Nanobody design against a putative bacterial RNA-binding protein

The target is a putative RNA-binding protein from bacteria, or possibly one domain of it. Its site combines a glutamate-rich helical surface with nearby loops, including the N-terminal segment.

Target sequence: MTQRKPLSPTQRKHLKGLAHALKPMVMVGKEGVTESVVTAADEVLATQELIKVRFQEFKEQRNELSEELAERANAHLVGIIGHMATLYRPHANPDKRKIRLPKA

Starting nanobody: QVKLQQSGGGLVQPGGSLRLSCAASESISRFLRVGWYRQAPGNQRELVATIYRFGVKEYADSVKGRFTISRDNAKNTVYLQMNNLEPGDTAVYYCNLRRKNSGGNPVDYWGQGTQVTVSS

This is the structural model for those sequences.
């Protein structure tokens, strides 16, 4: 099974706080959520666990495209603020995780 | 609460075809993804095919070129067309629907399962 462990409201708030200072590491241009965008997100998530994605377009579709990207990258969509989506994917090995979540 | 009703399946000879259907009690156009998994005895349930909200399709390597996933949003139904079936395709097939709940987390819904048996 490929189920992600759900985020509690407390855990989601914690991640939003950590994300505040982040700069975007992945850009979504006019072509939308392409295979290359998914690959880029996957690579940075594997090392950073918590990333921001900047949308240059898609005001009306940004939420749905952010959900699409998160799903294809096997990541949580933490939130969307303005042109930025925050994604979270903890390292598969708990001993290698950089971010410690509070209890649910 | 989404309910999934599966139909199709059965016994078929190698080289034959079957079409599986999965009807959802709610609109499927807003789902994160819909898809099919299968489980043979003694094995873990494995992904067969998935279709994402915006139409991107993914297939397991073992079924590429033989299976086609599709959906009919007007009927809230997802299909799996299975061609050139092999004995290794024998399994219980489950449809899966994933959507976001009110808390922002993905939730999976599963159909009841449909037996597919490929035997000479």
């Amino acid at each position: 099974m490929t189920q992600r462990k759900p985020l509690s409201p407390t855990q989601r708030k914690h991640l939003k706080g950590l994300a505040h200072a982040l700069k975007p590491m992945v850009m979504v241009g006019k072509e939308g959520v392409t295979e290359s965008v998914v690959t880029a997100a996957d690579e940075v998530l594997a090392t950073q666990e918590l990333i921001k994605v900047r949308f240059q377009e898609f005001k009306e579709q940004r939420n749905e495209l952010s959900e699409e990207l998160a799903e294809r990258a096997n990541a949580h969509l933490v939130g969307i603020i303005g042109h930025m989506a925050t994604l979270y994917r903890p390292h598969a090995n708990p001993d290698k995780r950089k971010i410690r979540l509070p209890k649910a | 609460q989404v309910k999934l009703q599966q139909s199709g399946g059965g016994l078929v000879q190698p080289g034959g075809s079957l079409r599986l259907s999965c009807a959802a009690s709610e609109s499927i156009s807003r789902f994160l993804r819909v898809g099919w998994y299968r489980q043979a005895p003694g094995n873990q349930r494995e992904l067969v095919a998935t279709i994402y909200r915006f139409g991107v399709k993914e297939y397991a390597d073992s079924v590429k070129g033989r299976f086609t996933i599709s959906r009919d949003n007007a009927k809230n139904t997802v299909y799996l067309q299975m061609n050139n079936l092999e004995p290794g395709d024998t399994a219980v097939y489950y449809c899966n629907l994933r959507r976001k709940n009110s808390g922002g987390n993905p939730v999976d819904y599963w159909g009841q399962g449909t037996q597919v048996t490929v035997s000479s």

All structures and binding effects described here are computed, not measured. Residues are numbered sequentially along each chain, not by an antibody scheme.

The helical surface includes target E35, Q61, E64, L65, E67, E68, E71 and R72, and the loops supply M1 to R4, P6 and V33. Every replacement is made in the binder, and each design is compared with the baseline, the best design so far.

The first design combines Y52F, G103Y and N105D. In CDR2, Y52 rests on target E71 and R72. In CDR3, the G103 backbone hydrogen-bonds to target R12, while N105 touches target P6 and bonds to L7 and R12. With these replacements, predicted binding weakens sharply. No reliable pose emerges, so the cause is unclear.

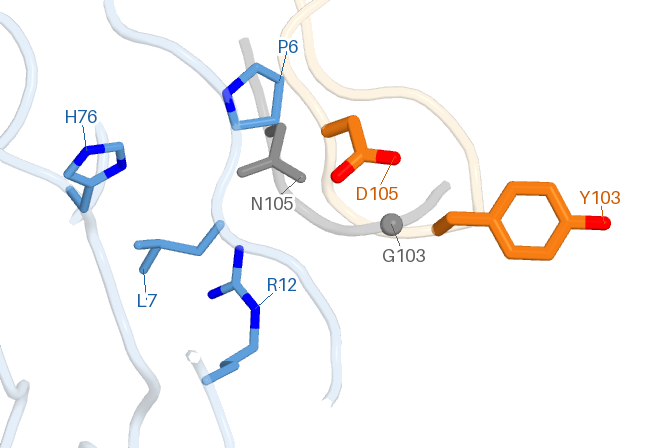
N105D and G103Y near target P6, L7 and R12, with old side chains gray, new ones orange and target residues blue. In every panel, a dashed line is a polar contact in that particular model; the text counts only contacts that most of the models share.

The next design makes R99P, K100F and N101L in CDR3. Of the old residues, only K100 has a steady partner, forming a salt bridge with target E67. Predicted binding with this set improves, and it becomes the baseline. The pose shifts: F100 lies against target E64 and E67, the L101 backbone bonds to E67, and binder R53 switches its salt bridge from E67 to E64. A ring may suit the glutamates' hydrocarbon stems, though no replacement can be credited alone.

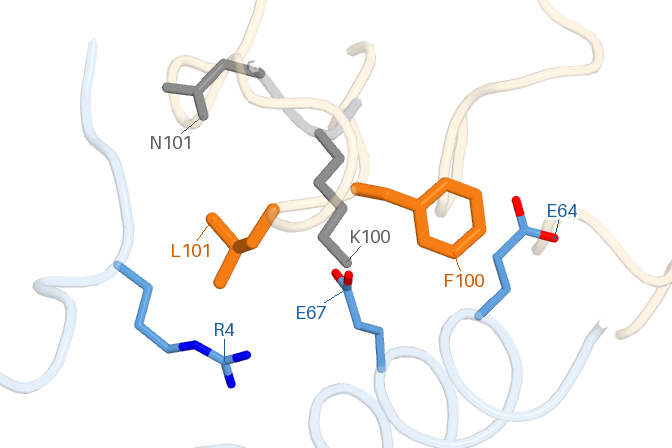
K100F and N101L near target R4, E64 and E67, with the old binder laid onto the new pose.

Y52L, L101H and P106H follow. Y52 covers target E68, E71 and R72, L101 bonds to E67, and P106 has no steady partner. Should these replacements be made, recognition of the target is expected to deteriorate greatly. The binder cannot be placed reliably, leaving loss of the tyrosine ring as just one possible cause.

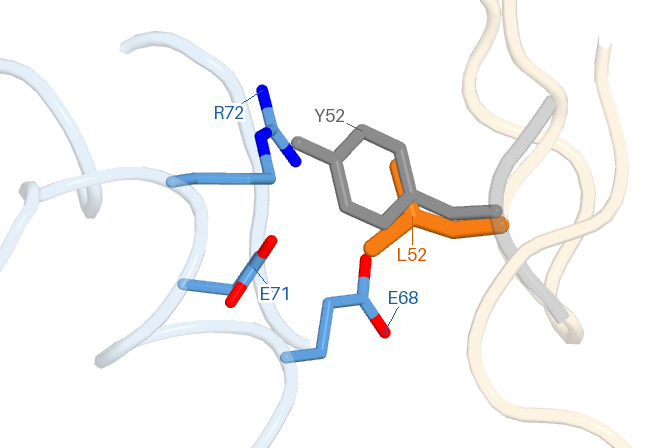
Y52L beside target E68, E71 and R72.

F54M alone changes the CDR2 ring that lies against target Q61, E64 and L65. The takeaway for F54M is that predicted binding deteriorates severely. Methionine only grazes these residues and E68, suggesting that a flexible chain cannot replace the broad, rigid ring.

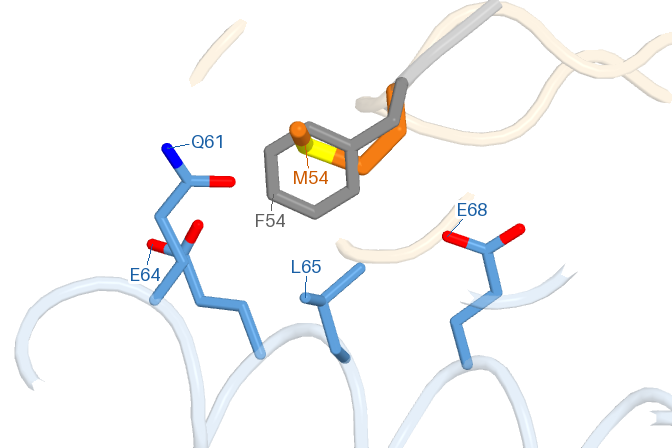
F54M beside target Q61, E64, L65 and E68.

L32A, R53I and L101I alter, respectively, a CDR1 contact with target E68 and E71, the bridge to E64, and the residue bonded to E67. With this combination, modelled binding weakens greatly. No dependable pose results, although lost packing and lost charge pairing are both plausible causes.

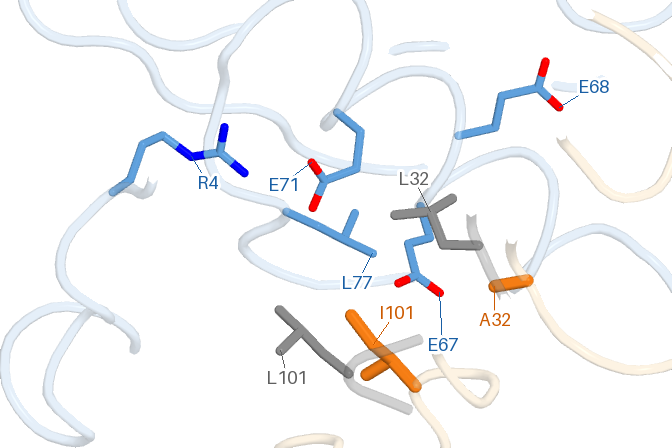
L101I and L32A near target R4, E67, E68 and E71.

L32F and V56F enlarge the leucine on target E68 and E71 and the CDR2 valine on target R72. Computed binding with this pair worsens markedly. F32 adds contact with target E67 and F56 with E35, but salt bridges from binder E58 to R72 and binder R98 to E71 disappear. The added bulk may displace these pairs.

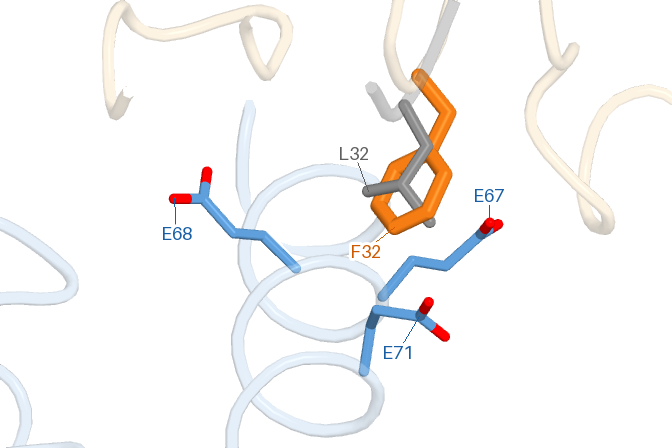
L32F beside target E67, E68 and E71.

V56T and P106Y change the same valine on target R72 and a CDR3 proline without a steady partner. Should both be made, recognition is predicted to improve, and they join the baseline. T56 only brushes target V33, E68 and R72, whereas Y106 settles on P6 and binder D108 bridges to R4. A better hold on the N-terminal segment may explain the gain, though neither replacement is isolated.

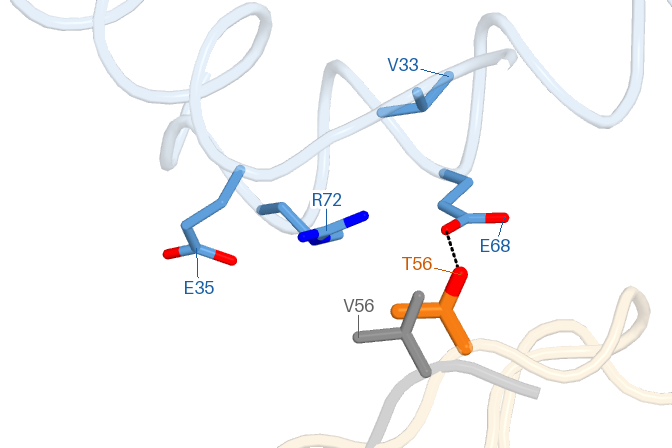
V56T near target V33, E35, E68 and R72.

The next design carries L32D, F54V and E58I. L32 now touches target E67, E68 and E71, F54 covers Q61, E64 and L65, and E58 in CDR2 pairs with R72 near E35. The takeaway is a large loss of predicted binding. The pose is unresolved, but an aspartate among glutamates and the removal of a ring are both likely liabilities.

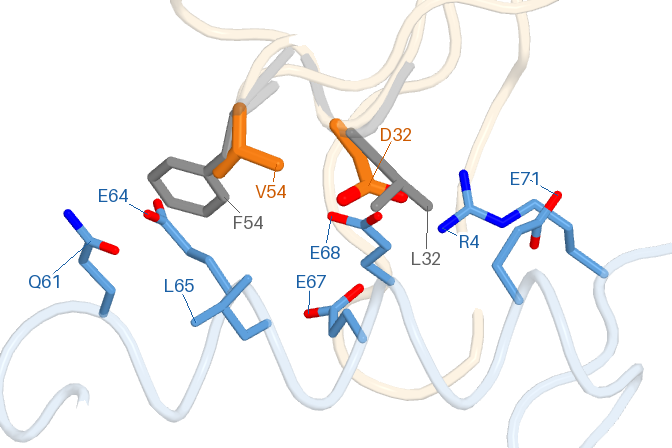
F54V and L32D, laid onto the earlier pose, near target Q61, E64, L65, E67, E68 and E71.

P99F replaces a proline whose backbone now hydrogen-bonds to target R4. With P99F, predicted binding weakens drastically. No convincing complex forms in the model; proline may shape CDR3, or the larger ring may not fit.

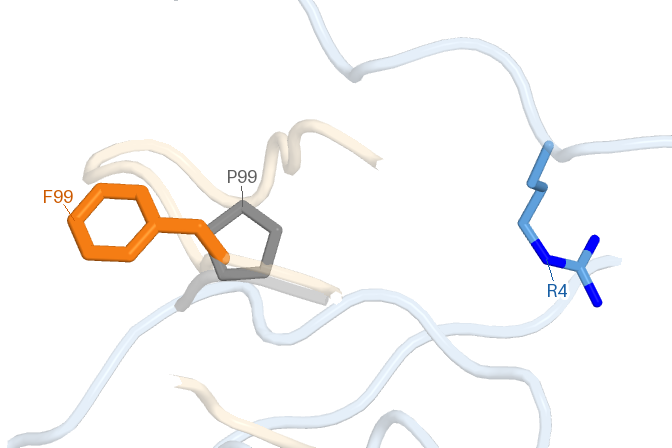
P99F beside target R4.

E58I and R98N remove the charges paired with target R72 and E71, respectively; R98, in CDR3, also leans on target R4. Modelled binding with this pair worsens greatly. Both new residues make only faint contact and the pose shifts. Binder Y52 gains a hydrogen bond to E71, but F100 and L101 lose their hold on the helix, suggesting that one or both bridges help position the binder.

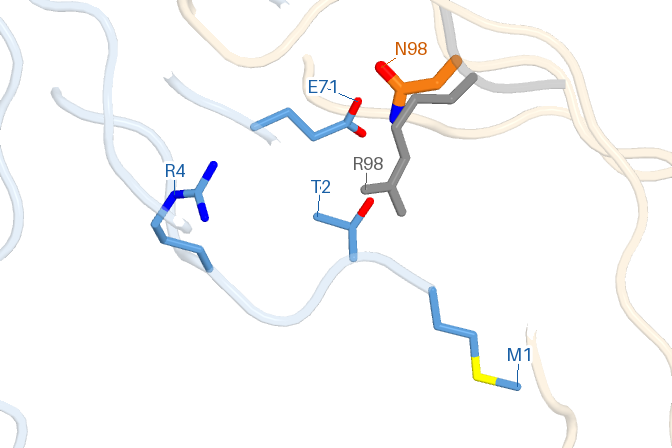
R98N near target M1, T2, R4 and E71.

R98Y, F100Y and L101D alter the bridge to target E71, the ring on E64 and E67, and a leucine now resting on R4. Should they be made, recognition is expected to deteriorate sharply. Y100 keeps the ring contacts and D101 the backbone bond to E67, but Y98 scarcely reaches E71, and binder Y106 and D108 lose contacts with the N-terminal segment. A more negative loop probably suits this acidic surface poorly.

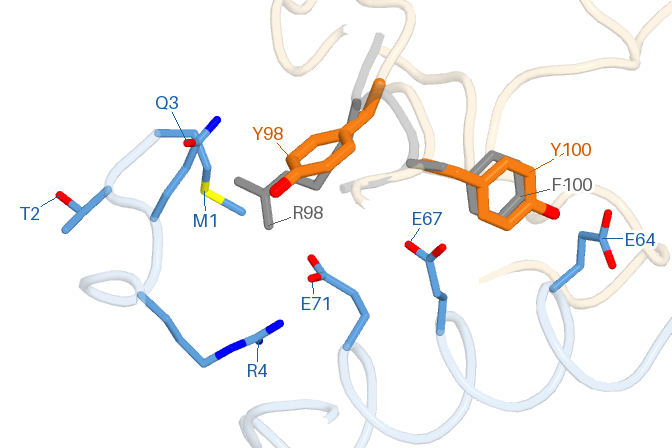
F100Y and R98Y near target R4, E64, E67 and E71.

Y52F, T56D and E58D all surround target R72, which Y52 lies against, T56 brushes and E58 bridges. The takeaway here is that computed binding deteriorates greatly. F52 keeps the packing, while D58 loses contact. D56 takes over the bridge but sits near target E68, where repulsion may outweigh the benefit.

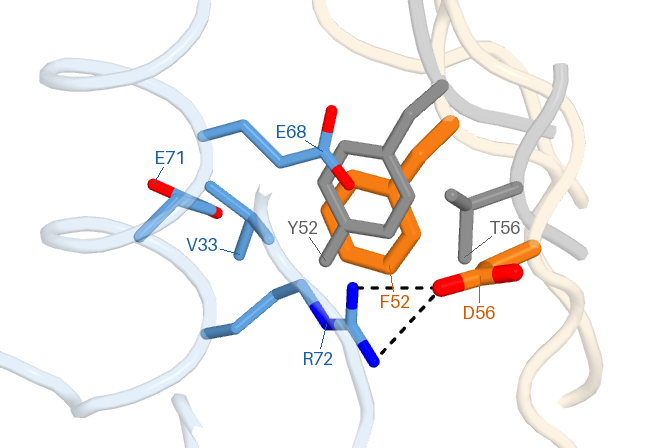
Y52F and T56D near target V33, E68, E71 and R72.

L32N puts an amide where leucine touches target E67, E68 and E71. With L32N, predicted binding weakens severely. In a shifted pose, N32 hydrogen-bonds to E67 and the E64 backbone, which apparently does not repay the lost nonpolar packing.

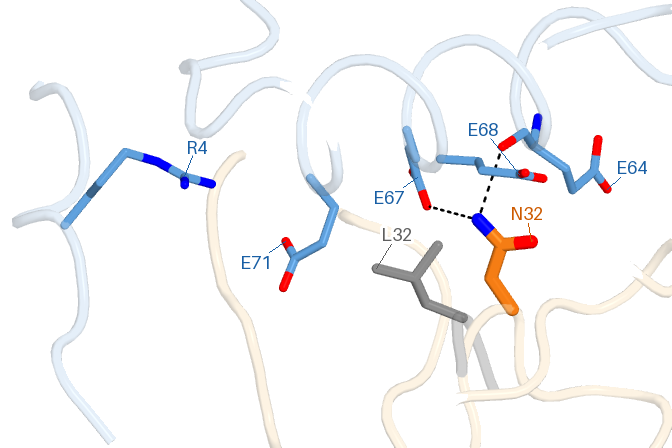
L32N beside target E64, E67, E68 and E71.

L32K brings a positive charge to the leucine's place among the same glutamates. Predicted binding with L32K worsens, though less severely. K32 forms salt bridges with target E67 and E71, but no longer packs against E68 or E71, and binder R98 and D108 lose contacts with R4. Fit seems to matter more here than complementary charge.

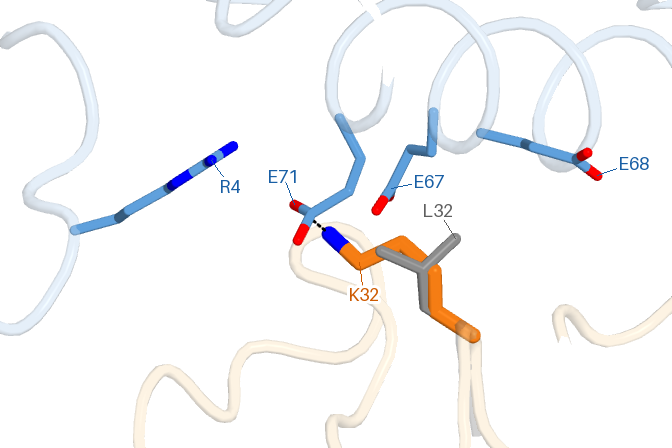
L32K beside target R4, E67, E68 and E71.

R53K, P99Q and L101Y come together. R53 bridges to target E64, P99 bonds to R4, and L101 contacts R4 and E67. Should this set be introduced, recognition is predicted to deteriorate greatly. K53 keeps the bridge, but Q99 and Y101 largely disengage, and the pose shifts binder L32 and Y52 off E71. A reshaped CDR3 may be responsible.

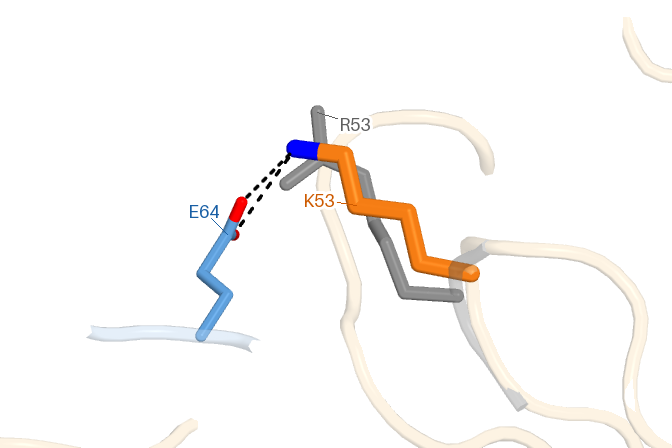
R53K beside target E64.

L32M, R98I and F100Y change the leucine on target E67, E68 and E71, the arginine on R4 and E71, and the ring on E64 and E67. The takeaway is much weaker modelled binding. M32 and Y100 retain most of the packing, whereas I98 has no steady partner, again implicating the lost bridge without isolating it.

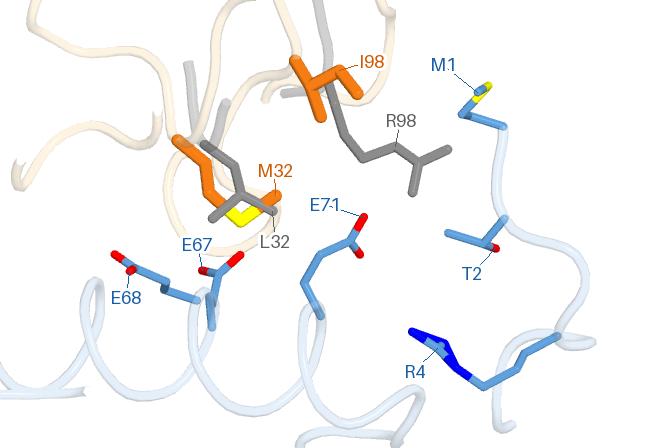
L32M and R98I near target R4, E67, E68 and E71.

R33K, N105D and Y106F affect a CDR1 salt bridge to target E71, a now marginal contact with R4, and packing against P6, respectively. With these replacements, predicted binding holds roughly steady, and the baseline is retained. K33 preserves the bridge while D105 and F106 lack steady partners, suggesting that the P6 contact is dispensable here.

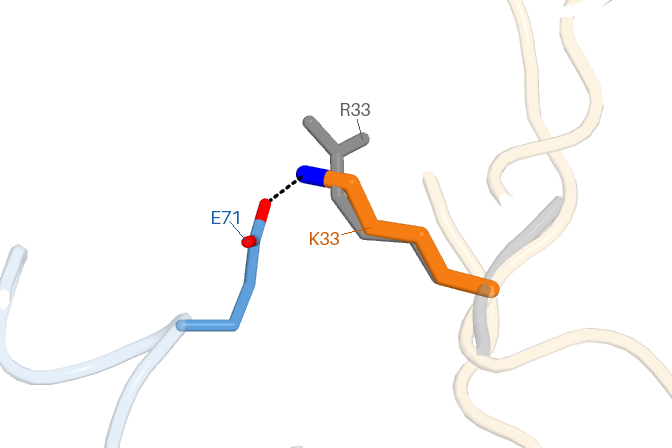
R33K beside target E71.

R53K is now made alone, replacing the CDR2 arginine paired with target E64. Computed binding with R53K improves, and it enters the baseline. Lysine keeps the bridge and also lies against E64, perhaps because its shorter chain fits more closely. Binder R45 and V107 gain contacts with target M1 and Q3, although D108 loses its bridge to R4. The earlier loss with R53K therefore probably stems from the accompanying replacements.

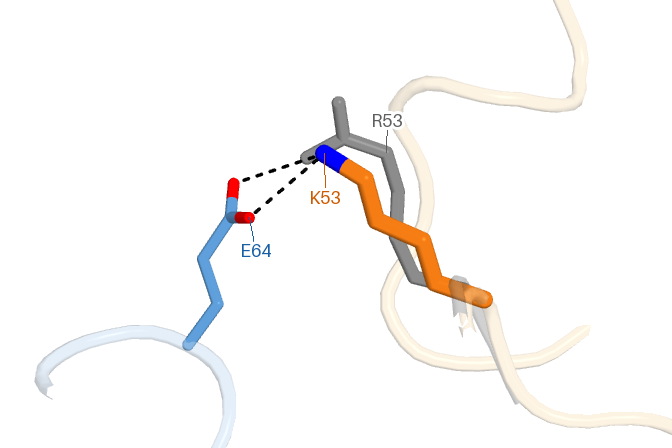
R53K beside target E64.

F100W enlarges the ring on target E64 and E67. Should it be made, recognition is expected to deteriorate sharply. W100 touches the same glutamates and binder Y37 reaches target M1, but L101 leaves R4 and V107 leaves Q3. The indole may disturb CDR3, though these modest changes do not fully explain so large a loss.

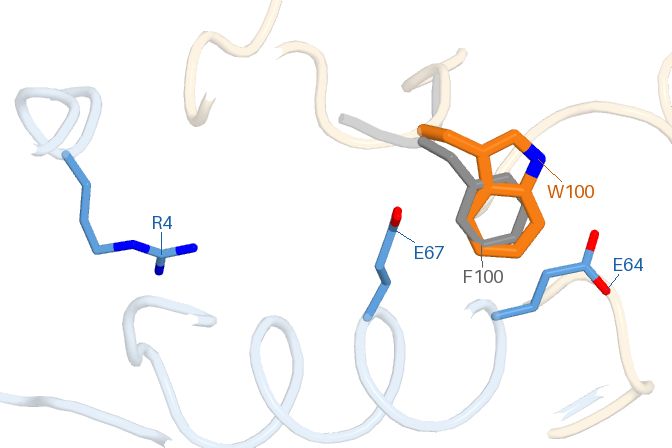
F100W near target R4, E64 and E67.

The best design overall carries R53K, V56T, R99P, K100F, N101L and P106Y. Its predicted binding is far better than that of the starting nanobody, and its interface is modelled with confidence.

Final sequence: QVKLQQSGGGLVQPGGSLRLSCAASESISRFLRVGWYRQAPGNQRELVATIYKFGTKEYADSVKGRFTISRDNAKNTVYLQMNNLEPGDTAVYYCNLRPFLSGGNYVDYWGQGTQVTVSS

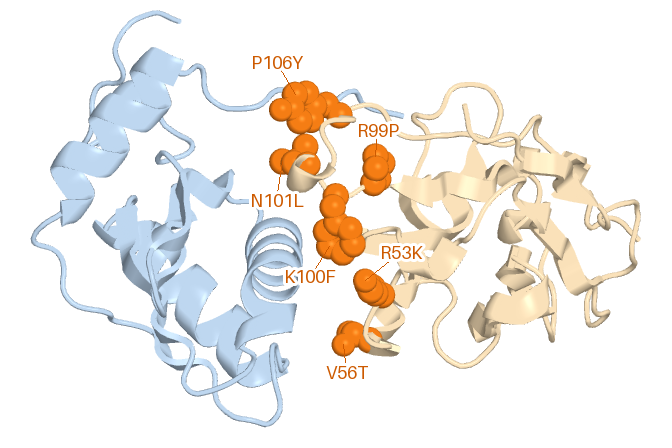
The whole final complex, with the target pale blue, the binder pale orange and side chains that differ from the start as orange spheres.

The predictions favor a binder that covers the target's glutamate stems with nonpolar side chains and pairs their charges at selected positions. The packing comes from binder L32 on E67, E68 and E71, Y52 on E68, E71 and R72, F54 on Q61, E64 and L65, and F100 on E64 and E67. Charge pairing comes from binder K53, preferred over arginine against E64, from R33 and R98 against E71, and from E58 against R72; lysine also appears acceptable at 33. In CDR3, P99, L101 and Y106 engage the target's N-terminal segment, while L101 and S102 hydrogen-bond to E67.

Single replacements argue against asparagine or lysine at binder position 32, methionine at 54, phenylalanine at 99 and tryptophan at 100. Combined replacements suggest, less firmly, keeping Y52, E58 and R98 and avoiding new acidic residues beside the target's glutamates. Extra bulk or an extra salt bridge is not enough by itself: the predictions favor side chains that fit their own patch while preserving the main contacts around it.